Mutating a nanobody against bacterial serine acetyltransferase

The target is serine acetyltransferase, an enzyme of cysteine biosynthesis, with this sequence: MLLLDDLRAKQRLYSQYGDTCSLLKAIMADGTSANVLYRLQAALARWRLAPLALIPHWLNKSLNGCVIGVKAQFGPGFVLIHPVGVVINSSVRGGRNVWLESSVVIGDNRGGCPTLGDDVFIGSGAKVIGALHIGHGARVGANAVLLRDVPDGATAVGIPARVR

The starting binder is a 119-residue nanobody: QVKLQESGGGLVQPGGSLRLSCASSVPITDFMFMGWYRQAPGKQRELVAGISYDDGTHYADSVKGRFTISRDDAKNTVFLQMNSLTTEDTAVYYCNAKGRLPGEFREYWGQGTQVTVSS

Modelled complex:
Amino acid sequence: MLLLDDLRAKQRLYSQYGDTCSLLKAIMADGTSANVLYRLQAALARWRLAPLALIPHWLNKSLNGCVIGVKAQFGPGFVLIHPVGVVINSSVRGGRNVWLESSVVIGDNRGGCPTLGDDVFIGSGAKVIGALHIGHGARVGANAVLLRDVPDGATAVGIPARVR
Amino acid sequence: QVKLQESGGGLVQPGGSLRLSCASSVPITDFMFMGWYRQAPGKQRELVAGISYDDGTHYADSVKGRFTISRDDAKNTVFLQMNSLTTEDTAVYYCNAKGRLPGEFREYWGQGTQVTVSS
Repeated sequence: MLLLDDLRAKQRLYSQYGDTCSLLKAIMADGTSANVLYRLQAALARWRLAPLALIPHWLNKSLNGCVIGVKAQFGPGFVLIHPVGVVINSSVRGGRNVWLESSVVIGDNRGGCPTLGDDVFIGSGAKVIGALHIGHGARVGANAVLLRDVPDGATAVGIPARVR
Repeated sequence: QVKLQESGGGLVQPGGSLRLSCASSVPITDFMFMGWYRQAPGKQRELVAGISYDDGTHYADSVKGRFTISRDDAKNTVFLQMNSLTTEDTAVYYCNAKGRLPGEFREYWGQGTQVTVSS
């Protein structure tokens, strides 16, 4: 179940040296309700119940300040570290273990919409815009404005973002 | 303090093999992603192989089929088995780990180990 995979990823995110994060702590952590509402909206859209998907969509916006397009797709281990100000276009496609900080915008422009590989971290306030690909294991720095592809394992920072 | 210590580098003839090890001072299951990067003189550092906390692996096209990344959680160690080496594989190899430790998303680098492939 995708939500359980997300919670397990959150447990690992919050584990510290020699310490473990319980499943209860992961459930109570910030952003978990937004993950739940996202997975519910995605399930409803997948079952061709798209009008009903608007309910968890509106709840996520109203309660968490989080706007995730009804058709956006992320693989297992999707984590909203802090959901406030996250805005994601419906055409966004991401792999496994995509971890987003607060105020992340992943949006299209007239040329298309981003794709993300596996094991991607996007820092707080980053803007990921247009037809570009973020490679496996890549990191996008806080407040970066990403307008070009990021190679596998690379870190992109700055405005406009450059690979480091 | 997170420390990554590489070992296993050295001089090898073309067609030979080496096994690199990266020992971590903290549990490697706490990292989102660990990888081996290489940097040849005058070139940018590139990801050679990566492994996620759930054992998903990724390889650069130039090393697919020749290199294998693996990990041993009990030993807190990540390995890179390098087979069929060529002179183009000559570089300093760095271990890298990415994760939110402690409480902030960070990345950590080892000191690097030299791999030289020459006849």

The site combines a target helix carrying Arg12 and Leu13, the loop after it, and strands carrying Trp99 and Phe121. Nearby target loops supply charged residues, including Arg96, Asp118, Asp119 and Arg139.

None of these binders has been made or assayed, so every structure and outcome is a computed prediction. Numbering runs sequentially along each chain and follows no antibody scheme. Mutated residues always belong to the binder, and each variant is built from the running best, initially the starting design.

1. Q: Is binding worse or better with Val26 to Ala, Pro102 to Arg and Phe105 to Met? Val26 in CDR1 has no steady contact. In CDR3, Pro102 grazes target Gln16 and Tyr17, while Phe105 rests against target Phe121 and Arg139.

A: Better, by prediction, and all three mutations carry forward. Arg102 makes a backbone hydrogen bond to target Gln16, Met105 keeps the Phe121 contact and makes a backbone hydrogen bond to Arg139, and Ala26 remains unengaged. Binder Asp30 also gains a bond to the target Tyr17 backbone, and binder Met32 reaches target Arg12 and Leu13. The loops may be better seated, but no single mutation can be credited.

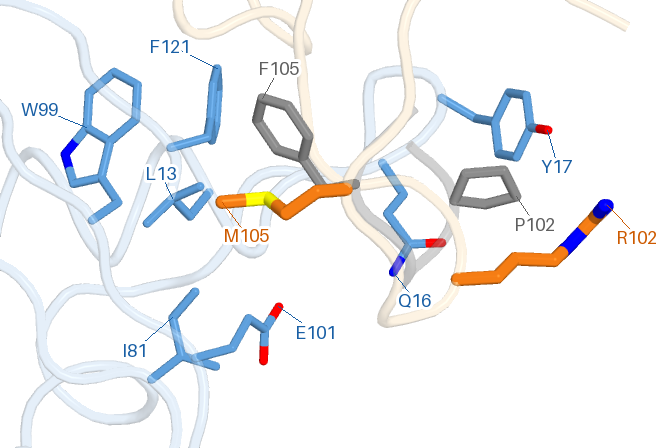
Phe105 to Met and Pro102 to Arg near target Gln16, Tyr17 and Phe121, with old side chains gray, new ones orange and target residues blue. These views use one predicted model apiece and draw its polar contacts as dashes; the text goes by what most predictions agree on, which may be fewer bonds.

2. Q: Met32 in CDR1 lies against target Arg12, Leu13 and Trp99. Is the Met32 to Trp version a better binder than the running best?

A: No, it is predicted to be a far poorer binder. Trp32 keeps target Trp99 and touches Asp119 and Phe121, but loses both helix contacts. A flexible methionine probably fits between helix and strands in a way the rigid indole cannot.

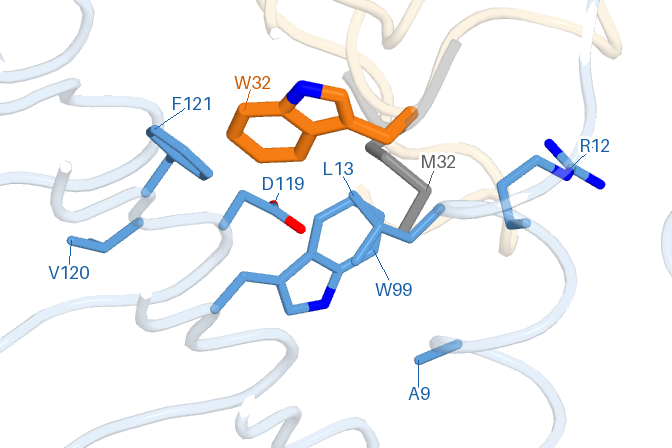
Met32 to Trp among target Arg12, Leu13, Trp99 and Phe121.

3. Q: His58 in CDR2 hydrogen-bonds to target Asp118 and Asp119 and sits against Asp118 and His136. Should we worry about what His58 to Lys does to binding?

A: Yes, binding is predicted to worsen greatly. No reliable bound arrangement emerges, so there are no new contacts to read. Although lysine looks suited to two aspartates, the site may need the compact shape and bonding geometry of the histidine ring.

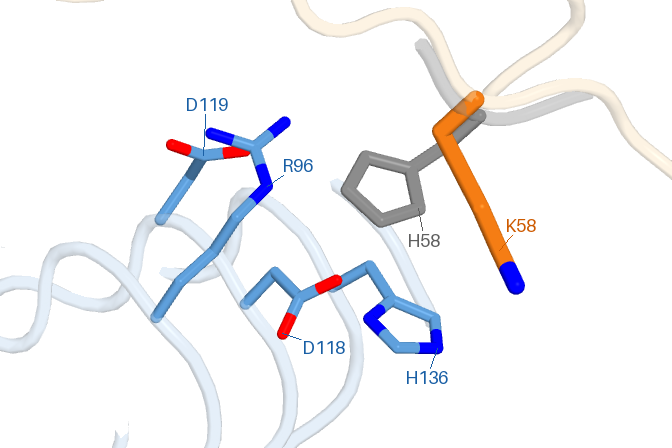
His58 to Lys beside target Asp118, Asp119 and His136.

4. Q: Does binding rise after Thr29 to Glu, Phe33 to Arg and Tyr53 to Lys? In CDR1, Thr29 makes a backbone hydrogen bond to target Arg12, and Phe33 covers target Asp119 and Gly137. Tyr53 in CDR2 contacts target Ala9, Arg12, Asn97 and Trp99, hydrogen-bonding to Asn97.

A: No, predicted binding falls sharply, and the nanobody cannot be placed with confidence. Trading two interface rings for positive charges plausibly costs packing and brings repulsion near target Arg12, though the three effects cannot be separated.

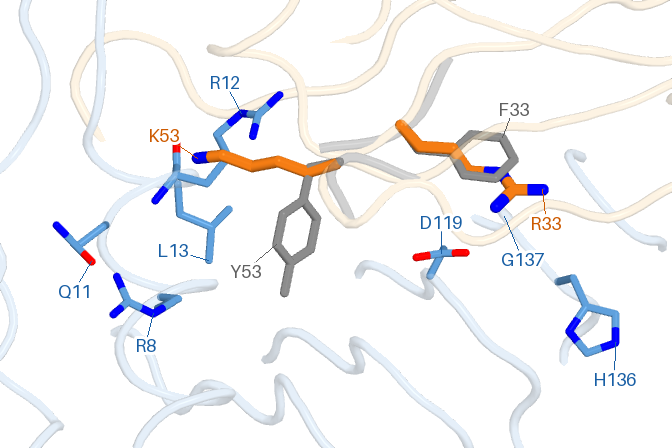
Phe33 to Arg and Tyr53 to Lys, laid onto the earlier design's pose, near target Arg12, Asp119 and Gly137.

5. Q: Suppose we make Asp30 to Glu, Phe33 to Leu and Tyr53 to Ile. Asp30 in CDR1 touches target Gln16 and bonds to the backbone of Tyr17 and Gly18, while the two rings have the contacts just described. Would that be an upgrade?

A: No, a large predicted downgrade. Glu30 makes only a backbone hydrogen bond to target Gln16, Leu33 keeps target Asp119 and Gly137, and Ile53 retains only target Arg12. Among shifts elsewhere, binder Met32 loses target Arg12, while binder Arg100 gains a salt bridge to target Glu101. Losing the broad face and hydroxyl of Tyr53 is a likely cost, but it is not isolated here.

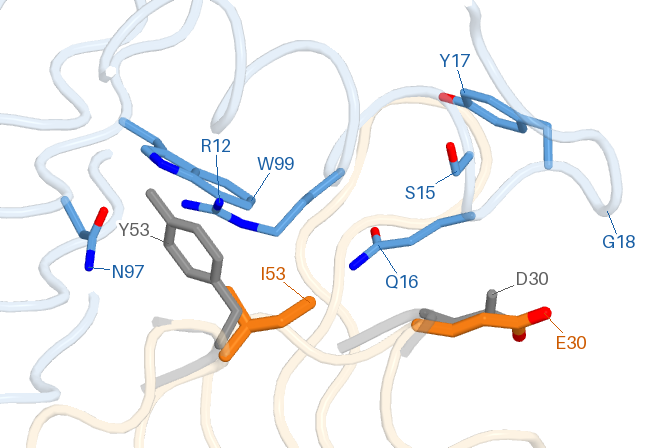
Tyr53 to Ile and Asp30 to Glu with target Arg12, Gln16, Asn97 and Trp99.

6. Q: Is the variant with Pro27 to Ser, Asp54 to Leu and Met105 to Gln stronger or weaker than the running best? Pro27 in CDR1 touches target Gly18. Asp54 in CDR2 forms a salt bridge with target Arg96 and a hydrogen bond to Asn97, and Met105 meets target Phe121 and Arg139.

A: Much weaker, as modelled, with no dependable pose. Leucine cannot replace the salt bridge, and glutamine puts a polar amide beside an aromatic surface. Either could contribute, as could a looser loop without proline.

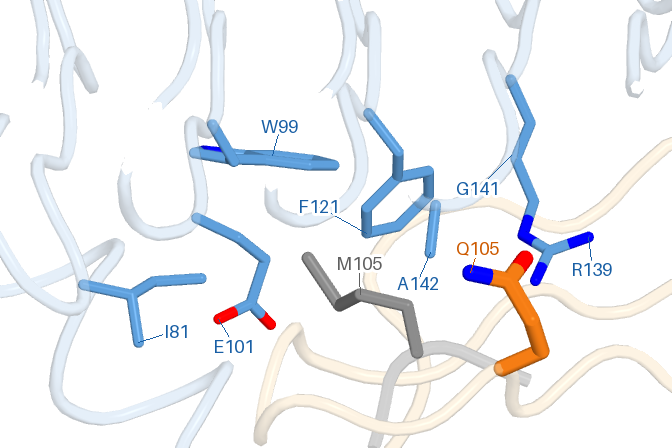
Met105 to Gln, laid onto the earlier design's pose, near target Trp99, Phe121 and Arg139.

7. Q: Is binding worse or better with Thr29 to Tyr, Arg100 to His and Arg102 to Thr? Thr29 and Arg102 make backbone hydrogen bonds to target Arg12 and Gln16 respectively, and Arg100 in CDR3 leans on target Leu13 and Tyr14.

A: Neither; predicted binding is about unchanged, and the running best stands. Tyr29 keeps its backbone bond and adds packing against target Arg12 and Thr20, while His100 preserves both contacts. Thr102 only brushes target Gln16, and binder His58 loses its bond to target Asp119. Gains and losses may cancel.

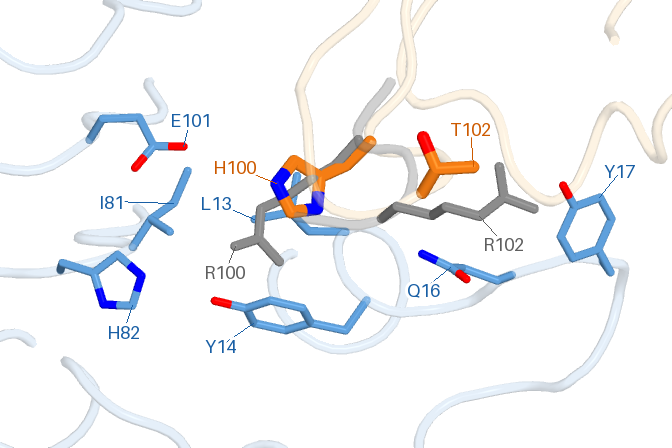
Arg100 to His and Arg102 to Thr beside target Leu13, Tyr14 and Gln16.

8. Q: Ser52 in CDR2 hydrogen-bonds to target Asn97 and Asp119. Is the Ser52 to Ile version a better binder than the running best?

A: No, it is expected to be much poorer, and no convincing complex forms. Isoleucine has no hydroxyl for those bonds, and its branched bulk probably crowds a tight polar spot.

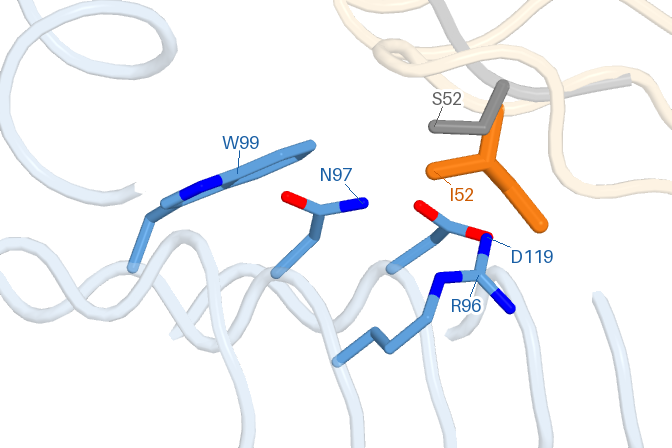
Ser52 to Ile, laid onto the earlier design's pose, near target Asn97 and Asp119.

9. Q: Asp30 touches target Gln16 and hydrogen-bonds to the backbone of Tyr17 and Gly18. Should we worry about what Asp30 to Tyr does to binding?

A: No, it is predicted to enhance binding, and Tyr30 joins the running best. It lies along target Ser15, Gln16 and Tyr17 and bonds to the backbone of Gln16 and Gly18. Binder Arg100 also gains a salt bridge to target Glu101. Tyrosine seems to suit this loop by covering more surface while still offering hydrogen bonds.

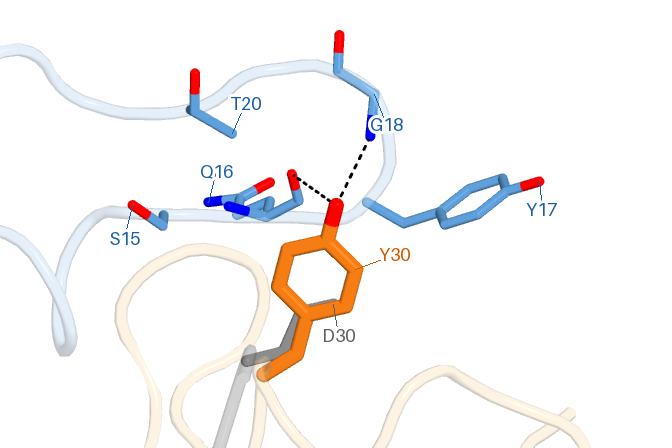
Asp30 to Tyr beside target Ser15, Gln16, Tyr17 and Gly18.

10. Q: Does binding rise after Tyr53 to Phe, His58 to Asp and Arg100 to Ala? Tyr53 bonds to target Asn97 amid Ala9, Arg12 and Trp99, and His58 bonds to target Asp118 and touches His136. Arg100 contacts target Leu13, Tyr14 and Ile81 and pairs with Glu101.

A: No, computed binding falls steeply, leaving no trustworthy pose. The mutations remove a hydroxyl and a salt-bridging side chain and put an acid near target Asp118 and Asp119. Any of these could hurt.

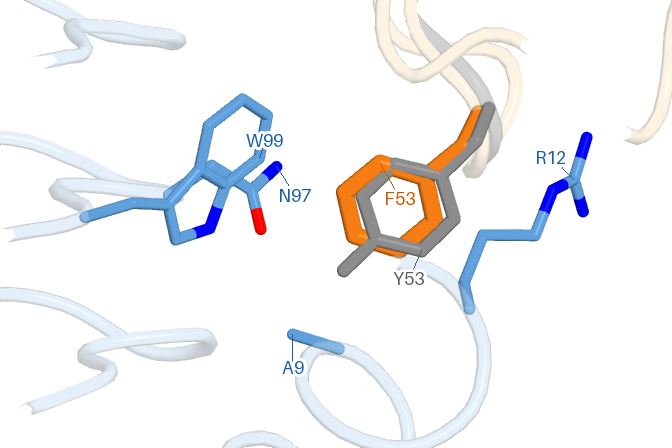
Tyr53 to Phe, laid onto the earlier design's pose, among target Ala9, Arg12, Asn97 and Trp99.

11. Q: Suppose we make Tyr30 to Ser, Tyr53 to His and Gly103 to Arg. Tyr30 follows the target loop from Ser15 to Gly18, Tyr53 meets target Ala9, Arg12, Asn97 and Trp99, and Gly103 in CDR3 skims target Glu101. Would that be an upgrade?

A: No, a predicted downgrade. Ser30 scarcely reaches target Arg12 and Ser15, whereas His53 keeps most of the packing and the Asn97 bond. Arg103 hydrogen-bonds to target His82, and binder Glu107 gains a salt bridge to target Arg139. The lost Tyr30 contacts may outweigh these gains, though the mutations are not separated.

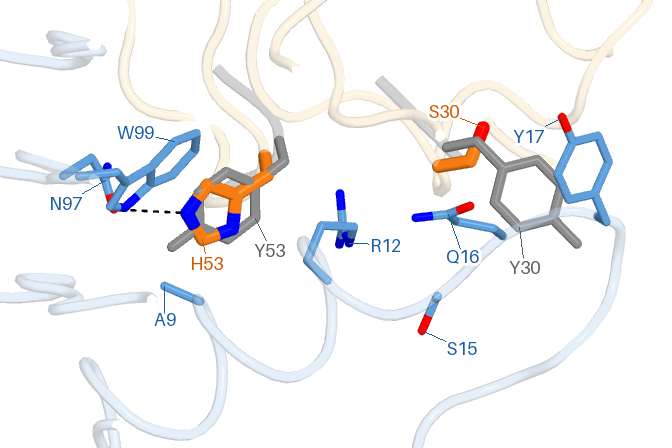
Tyr53 to His and Tyr30 to Ser with target Arg12, Ser15, Gln16 and Asn97.

12. Q: Ile28 in CDR1 has no lasting contact with the target. Is the Ile28 to Val variant stronger or weaker than the running best?

A: Neither; it is modelled as about on par and is not kept. Val28 only grazes target Arg12, so trimming one carbon here probably matters little.

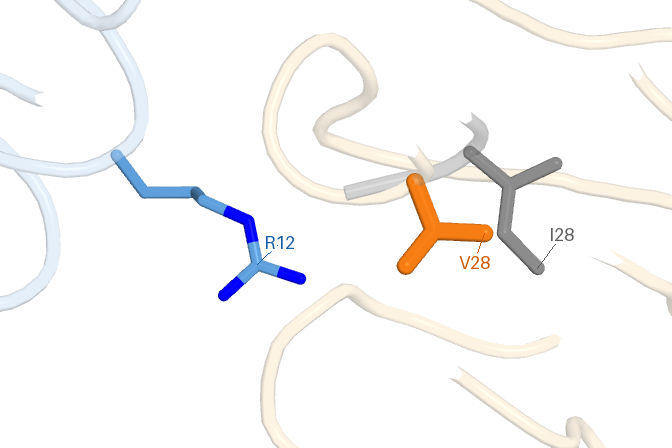
Ile28 to Val near target Arg12.

13. Q: Is binding worse or better with Met105 to Val? Met105 now rests on target Trp99, Phe121 and Arg139, with a backbone hydrogen bond to Arg139.

A: Neither; the prediction is about unchanged, and Met105 stays. Val105 keeps only target Phe121 and the backbone bond, which suggests that methionine's additional contacts are worth little.

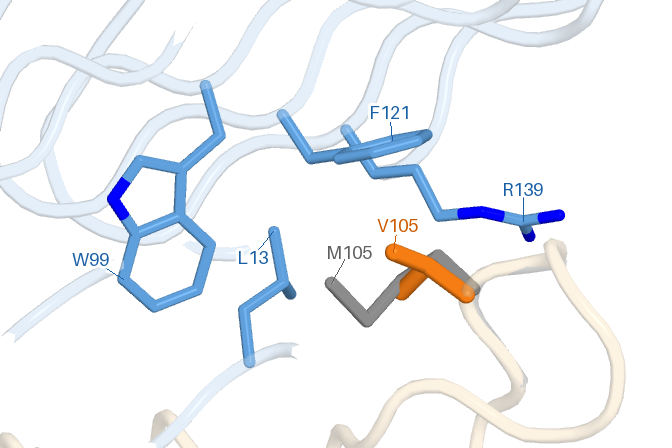
Met105 to Val beside target Trp99, Phe121 and Arg139.

14. Q: Ser52 now hydrogen-bonds to target Asp119. Is the Ser52 to Asn version a better binder than the running best?

A: No, it is predicted to be far poorer. Asn52 still bonds to target Asp119, but binder Asp54 and His58 lose their bonds to target Asn97 and Asp118 respectively. Together with the isoleucine result, this suggests a size limit: even a polar replacement can unsettle its CDR2 neighbors.

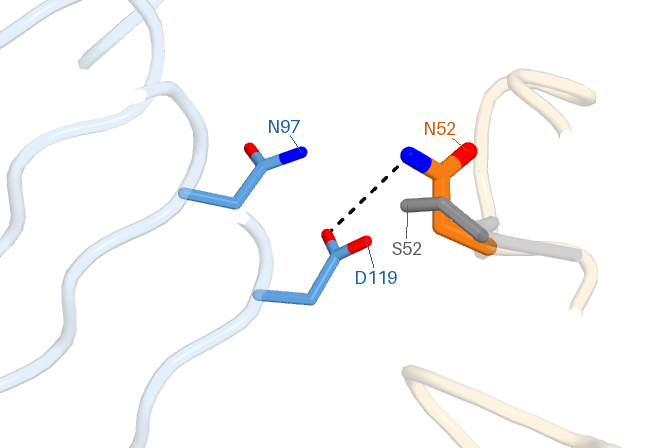
Ser52 to Asn beside target Asn97 and Asp119.

15. Q: Met105 still contacts target Trp99, Phe121 and Arg139. Should we worry about what Met105 to Phe does to binding?

A: No, binding is expected to improve, and Phe105 is carried forward. It keeps the backbone bond to target Arg139 and spreads across Trp99, Leu100, Glu101, Phe121 and Ile122. Binder Met32, Phe33 and Lys98 also close onto target Phe121. A flat ring probably fills this patch better than methionine or valine. Since this restores the starting residue, the first variant may have improved despite its methionine.

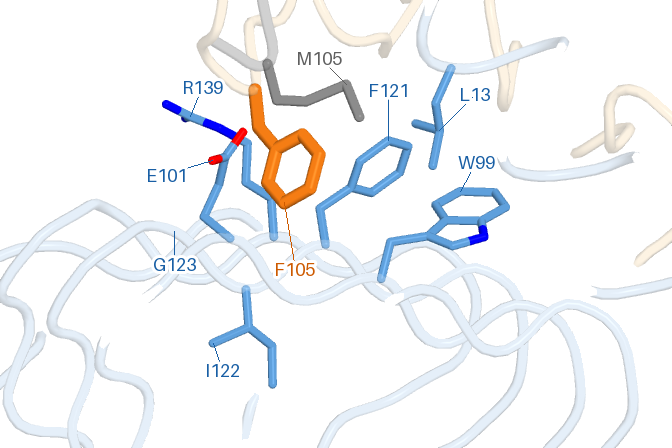
Met105 to Phe among target Trp99, Glu101, Phe121 and Ile122.

16. Q: Does binding rise after Pro27 to Phe, Phe105 to Ile and Glu107 to Ile? Pro27 now has no steady contact, and Phe105 covers the patch just described. Glu107 in CDR3 forms salt bridges with target Arg139 and Arg164 and hydrogen-bonds to Thr155.

A: No, predicted binding falls greatly. Phe27 finds no steady partner, Ile105 keeps only target Phe121, and Ile107 merely brushes target Arg139 and Thr155. Binder Lys98 also loses target Arg139 and Gly153, and binder Phe33 loses target Phe121. Reduced packing and lost charge pairing probably both contribute.

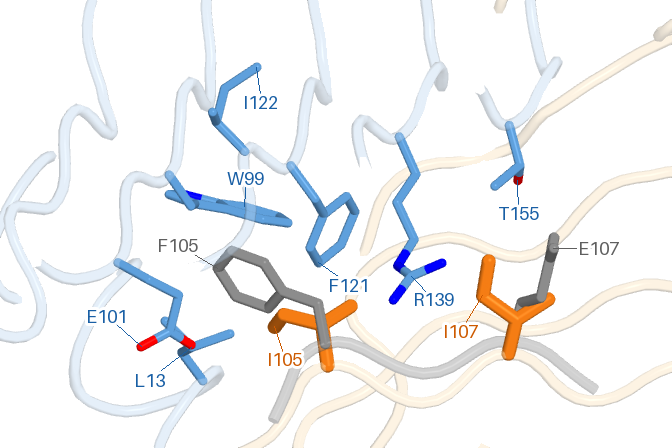
Phe105 to Ile and Glu107 to Ile with target Trp99, Phe121, Arg139 and Thr155.

The overall best is variant 15, which differs from the start by Val26 to Ala, Asp30 to Tyr and Pro102 to Arg. It is predicted to bind far better than the starting design, with a confidently modelled interface.

Its sequence is: QVKLQESGGGLVQPGGSLRLSCASSAPITYFMFMGWYRQAPGKQRELVAGISYDDGTHYADSVKGRFTISRDDAKNTVFLQMNSLTTEDTAVYYCNAKGRLRGEFREYWGQGTQVTVSS

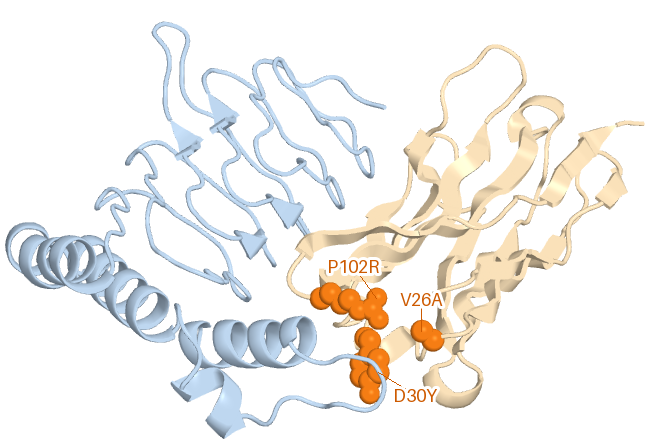
The whole final complex, with the target pale blue, the binder pale orange and side chains that differ from the start as orange spheres.

The predictions favor aromatic rings at two binder positions, each supported by a single mutation: Tyr30 along the target loop from Ser15 to Gly18, and Phe105 over target Trp99 and Phe121. Single mutations also favor keeping flexible Met32 against the target helix, small Ser52 beside target Asp119, and His58 beside target Asp118.

With less certainty, because the evidence comes from combined mutations, they favor rings at binder positions 33 and 53 and acids at 54 and 107, where Asp54 pairs with target Arg96 and Glu107 with target Arg139 and Arg164. Binder position 28 tolerates a small trim. The predictions argue against enlarging binder residues 32 or 52, putting lysine at 58 merely because the target is acidic there, and replacing the salt-bridging acids with hydrophobic side chains.